The target is a HIT family protein from Erysipelothrix sp.

Target sequence: MCIFCKIINKELDSETVYEDKDVIAIMDLNPLTKGHTLVIPKVHYKNILDTPPEVLKKVMVVAQKLAIQYMDTLKMEGFNLVVNNNSVAQQAVDHLHVHIIPRYNKDEINYLSKAK

Starting binder sequence: RSEPYKEMLEIASETEDPEEVREAFREFVREARESPEVTEDDVRAAVIHLFYKGGATREEAKRAYEEALEAIR

Modelled complex:
């Protein structure tokens, strides 16, 4: 059982930002920027390659709603949506998760995401 | 996360009824006025539920955020 499945089953604690029957969103423990959020389907799929389109839609709608609200409340000036697929692309946990990485003027982050 | 936020989250995460989400948010704000542990981060997270499952428009969610933030000051 992966770490995200343990969080979903409430076996591990997390900073939960949003949850419904299909999706959970949590704060990244090692944030690249203020507000770095992970959007995660509750059903375990490894990454985008094996995730059903209907699940991808639900995950992406949550990510969109979070990003829209973050524009207003975190005062971020932009954001990256990142999905790492397979270890060569730095996927560290084998459970689909979409990174929302808020961006701020002069945050000096190289675009190459270090999200894992 | 504060206890008022955790209580709201439990209701909002399990219901498909937008009115129940809106009522949970109102109760959250009411409790937040008297709970010094409630943070801006809690308010932000609560409003996300209102914005998506509660059916609020972007402008309504923005206003709700500002009003709830005033309530905890």
């Amino acid at each position: 059982m992966c770490i995200f499945c343990k969080i979903i089953n409430k076996e591990l604690d997390s900073e939960t930002v949003y949850e419904d029957k299909d999706v959970i969103a949590i704060m990244d423990l090692n944030p690249l920027t203020k507000g770095h959020t992970l959007v995660i389907p509750k059903v375990h799929y490894k990454n985008i390659l094996d995730t059903p389109p209907e699940v991808l839609k639900k995950v992406m709608v949550v990510a969109q709603k979070l990003a829209i609200q973050y524009m207003d409340t975190l005062k971020m000036e932009g954001f990256n949506l990142v999905v790492n697929n397979n270890s060569v692309a730095q996927q560290a946990v084998d459970h689909l998760h979409v990174h929302i990485i808020p961006r701020y003027n002069k945050d000096e982050i190289n675009y190459l995401s270090k999200a894992k | 996360r504060s206890e008022p936020y955790k209580e709201m989250l439990e209701i909002a995460s399990e219901t498909e009824d937008p009115e129940e989400v809106r009522e949970a948010f109102r109760e959250f704000v009411r409790e937040a006025r008297e709970s010094p542990e409630v943070t801006e981060d809690d308010v932000r997270a609560a409003v996300i539920h209102l914005f998506y499952k509660g059916g609020a428009t972007r402008e309504e969610a923005k206003r709700a955020y500002e009003e709830a933030l005033e309530a905890i000051r």

All structures and outcomes here are computed predictions, and none has been tested by experiment.

With the binder mutation R1M, predicted affinity falls far below that of the reference, the best design so far. The N-terminal arginine forms a salt bridge with target E15, which uncharged methionine cannot do. The variant has no reliable pose, so the cause is uncertain, and the starting design remains the reference.

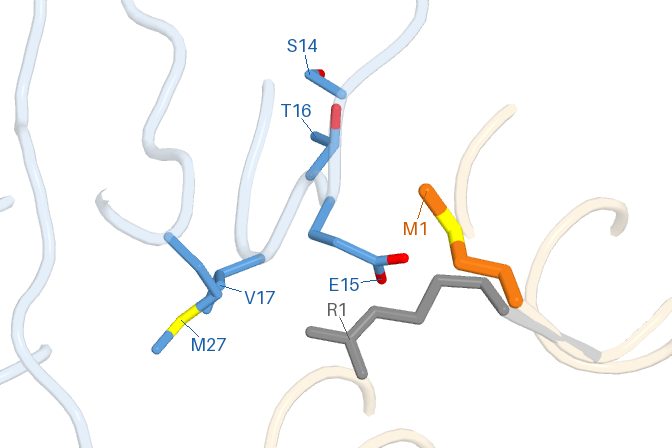
R1M, overlaid on the starting pose near target E15, T16 and V17, with the old side chain gray, the new one orange and target residues blue. These views use one predicted model apiece and draw its polar contacts as dashes; the text follows the consensus of the predictions, so the two can differ.

Y52F, in binder helix 3, appears favorable to predicted binding. Tyrosine lies against target Y18, V61, V62 and K65, while phenylalanine trades V61 for L66. Removing the hydroxyl probably suits this largely nonpolar patch, even though binder E16 loses its salt bridge to target K21. This variant becomes the reference.

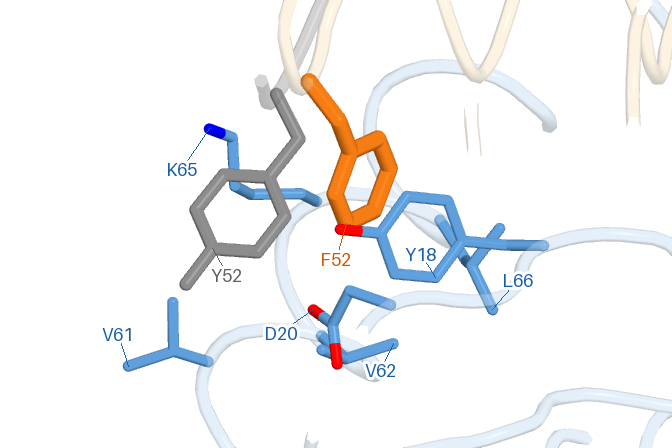
Y52F beside target Y18, V61, V62, K65 and L66.

When S13E is modeled, the complex is destabilized. The small serine in helix 1 rests against target E19, and glutamate brings a like charge close to it. Repulsion may shift the helix, since binder Y5 and L9 also lose their contacts with the target's T16–V17 stretch. Serine stays.

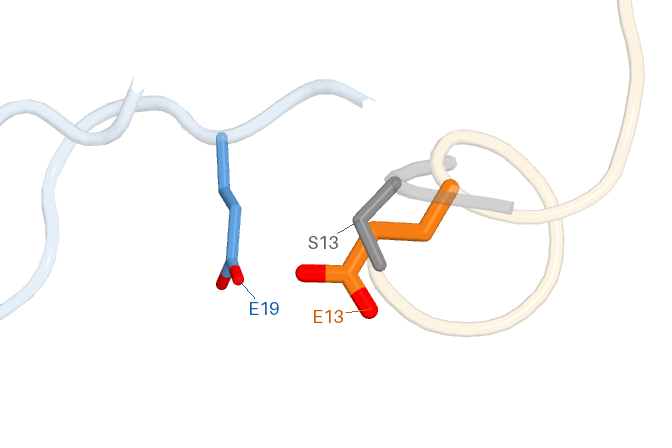
S13E next to target E19.

For R1H with Y65D, the takeaway is that predicted binding deteriorates sharply. Histidine keeps a hydrogen bond to the target's T16 backbone but lacks the E15 salt bridge. In helix 4, aspartate hardly reaches target T73, which tyrosine both covered and hydrogen-bonded. Either loss could matter, and neither mutation is kept.

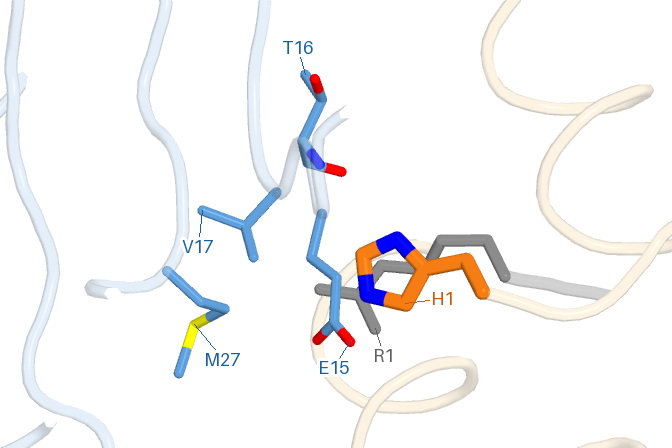
R1H near target E15, T16, V17 and M27.

Here Y65F keeps predicted binding steady. Phenylalanine gives up the hydrogen bond to the target's T73 backbone but still lies against that residue, suggesting that the ring matters more than the hydroxyl. The reference is unchanged.

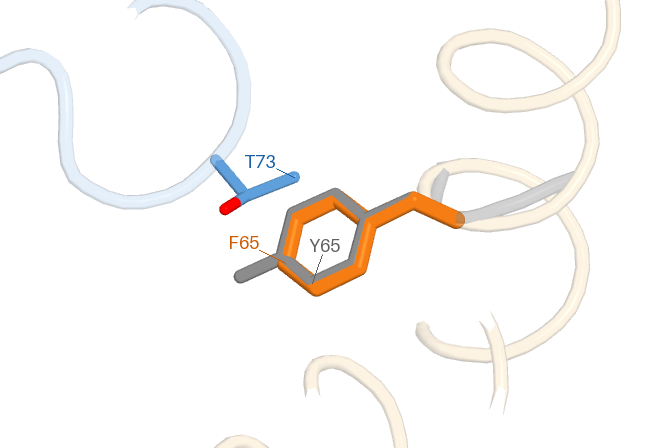
Y65F beside target T73.

The A12M and R58E variant is predicted to bind far less avidly than the reference. A12 in helix 1 only grazes target E19, whereas R58 in helix 4 lies on target I68 and pairs with D72. Reversing that charge could cause repulsion, but with two mutations and no dependable pose this is conjecture. Both are dropped.

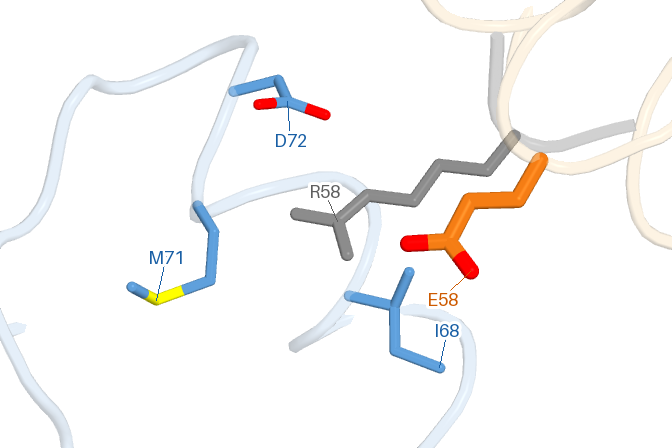
R58E near target I68, M71 and D72.

R44L sends predicted affinity steeply down. Despite sitting near the like charge of target K34, this helix 3 arginine lies along target Y70, T73 and L74 and hydrogen-bonds to T73. Leucine loses those bonds and the L74 contact, and binder Y5 and L9 also disengage. Arginine's reach and polar tip both seem useful, and it stays.

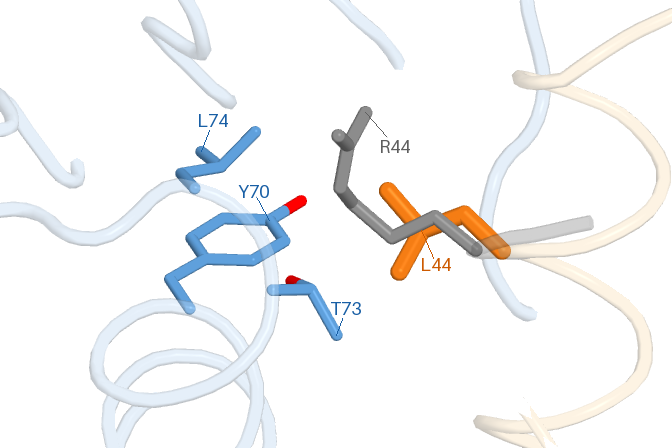
R44L among target Y70, T73 and L74.

I48L with H49N, both in helix 3, seems strongly unfavorable to modeled binding. Leucine keeps target L66 and Q69 but exchanges Y18 for V17. Asparagine loses histidine's hydrogen bond to the target's E19 backbone and only brushes Y18. Poorer coverage of Y18 is a plausible cause, though the blame cannot be divided. The pair is set aside.

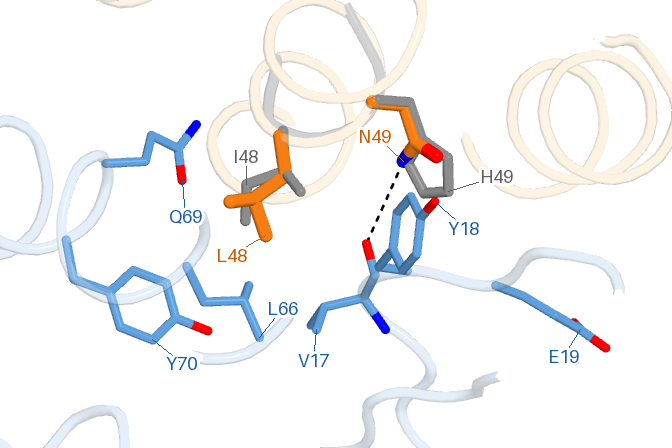
I48L and H49N near target V17, Y18, E19, L66 and Q69.

When R1G and E40L are modeled together, the complex is about as stable as before. Glycine replaces the salt bridge with a backbone hydrogen bond to target E15. In helix 3, E40 barely meets target T73, and leucine finds no lasting partner. The salt bridge thus looks dispensable in this setting, but the reference stands.

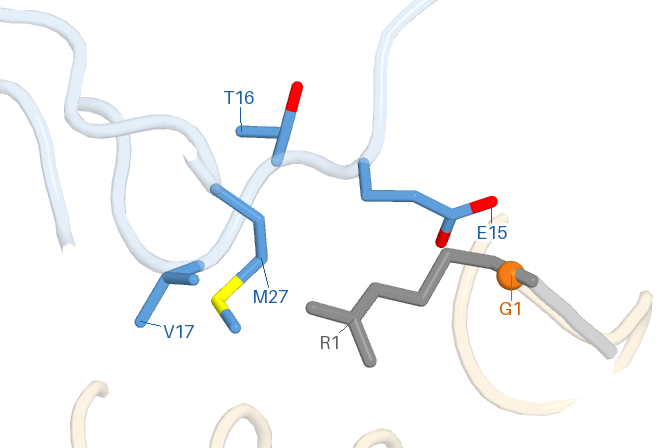
R1G near target E15, T16 and V17.

The result for R44K with F52L is a large loss of predicted binding. Leucine touches the same target residues as phenylalanine, but lysine holds none of arginine's contacts, and binder Y5 and L9 come away. Positive charge alone may be insufficient at position 44, although the smaller side chain at 52 could also contribute. Neither is adopted.

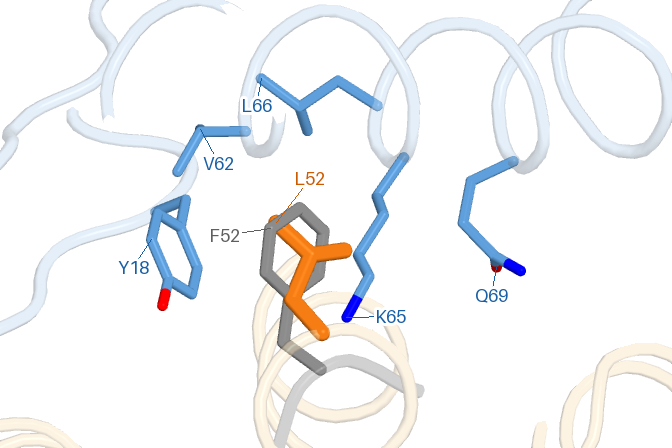
F52L among target Y18, V62, K65 and L66.

Here I48R greatly lowers predicted binding. Isoleucine sits among target Y18, L66 and Q69, where a long, charged side chain would probably be hard to bury. No trustworthy pose emerges to check that explanation, and isoleucine is retained.

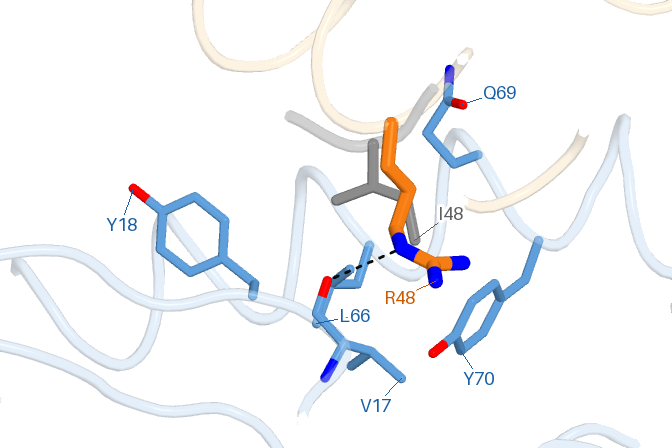
I48R near target Y18, L66 and Q69.

The R44F and A45F variant is expected to bind much more weakly than the reference. Phenylalanine cannot make arginine's hydrogen bonds to target T73, and a second ring may be crowded where alanine meets target V17. The model cannot place this variant with confidence, so both ideas remain inferences. It is discarded.

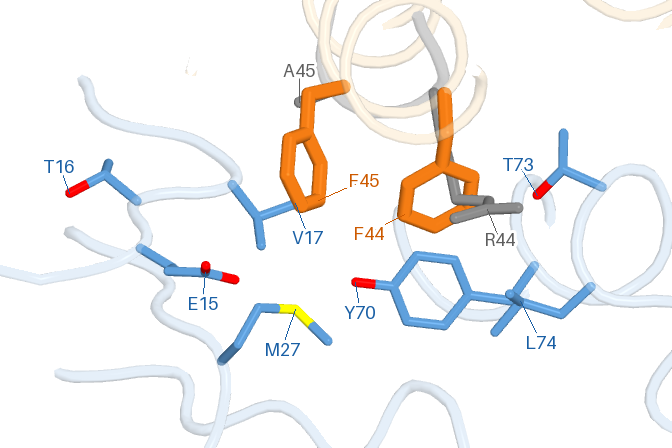
R44F and A45F near target V17, Y70, T73 and L74.

With R58K, predicted affinity drops sharply. Lysine still touches target I68 but loses the salt bridge to D72, and binder K62 loses contact with D72 too. Since the charge is conserved, arginine's longer reach and broad guanidinium group are the likely difference. R58 stays.

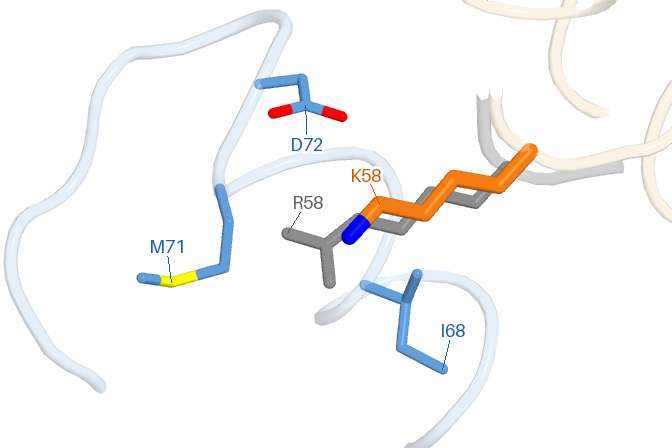
R58K beside target I68, M71 and D72.

R1M together with F51Y appears favorable to predicted binding. Methionine lies against target E15 and V17, and its backbone hydrogen-bonds to E15. In helix 3, tyrosine keeps target K65 and Q69 but leaves I68, and its hydroxyl may suit these more polar neighbors. The contacts do not explain why R1M fared so poorly alone in the starting design, and neither mutation can take sole credit here. Both enter the reference.

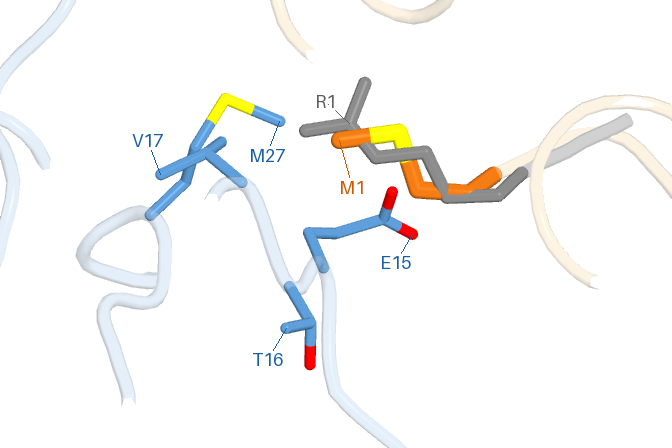
R1M near target E15, T16, V17 and M27.

Modeling F52H destabilizes the complex. Histidine retains target Y18, V62 and K65 but loses L66. As with the original tyrosine, a more polar ring seems to fit this patch less well, so phenylalanine remains.

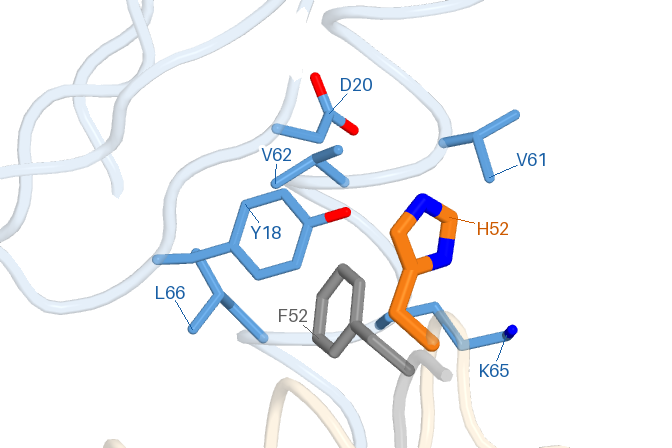
F52H beside target Y18, V62, K65 and L66.

For Y51H with Y65T, predicted binding deteriorates greatly. Histidine hydrogen-bonds to target Q69 but gives up tyrosine's packing on K65 and Q69, while threonine scarcely reaches target T73. Binder R44 and F52 also lose contacts. Shrinking both side chains may loosen the interface, though their effects are not separated, and neither is kept.

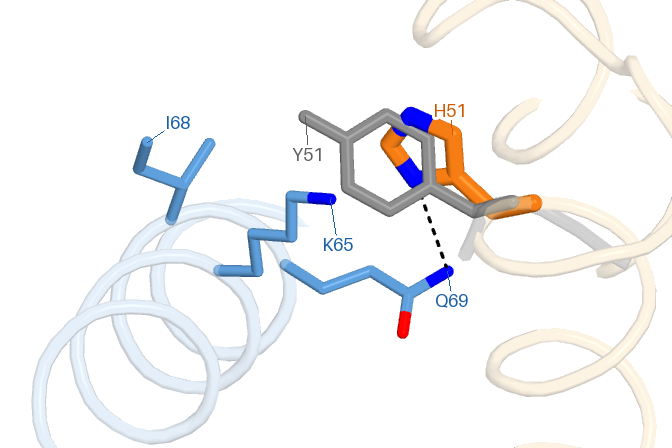
Y51H near target K65, I68 and Q69.

The best design overall carries R1M, F51Y and Y52F. It is predicted to bind far better than the starting design, with a confidently modeled interface.

Final binder sequence: MSEPYKEMLEIASETEDPEEVREAFREFVREARESPEVTEDDVRAAVIHLYFKGGATREEAKRAYEEALEAIR

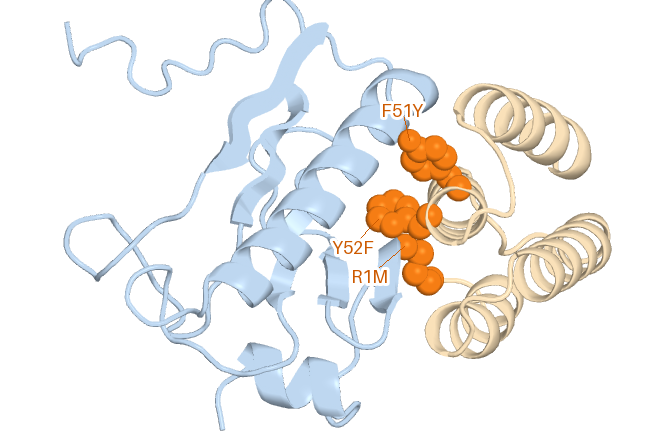
The final complex, with the target pale blue, the binder pale orange and side chains that differ from the start as orange spheres.

The predictions favor a nonpolar center on binder helix 3, with isoleucine at 48 and phenylalanine at 52 covering target Y18, V62 and L66. Charge at 48 and polar rings at 52 are best avoided. Around this center they favor arginine at 44, reaching target T73, and arginine at 58, pairing with target D72, and lysine looks a poor substitute for either. A large aromatic ring suits 65, with the hydroxyl optional.

Evidence from paired mutations more tentatively supports a small residue at 45, histidine at 49 and tyrosine at 51. In helix 1, the predictions favor keeping Y5 and L9 against target T16, with small, neutral serine rather than an acid at 13, facing target E19. Position 1 depends on context: methionine serves in the final design, and a salt bridge to target E15 is not always needed.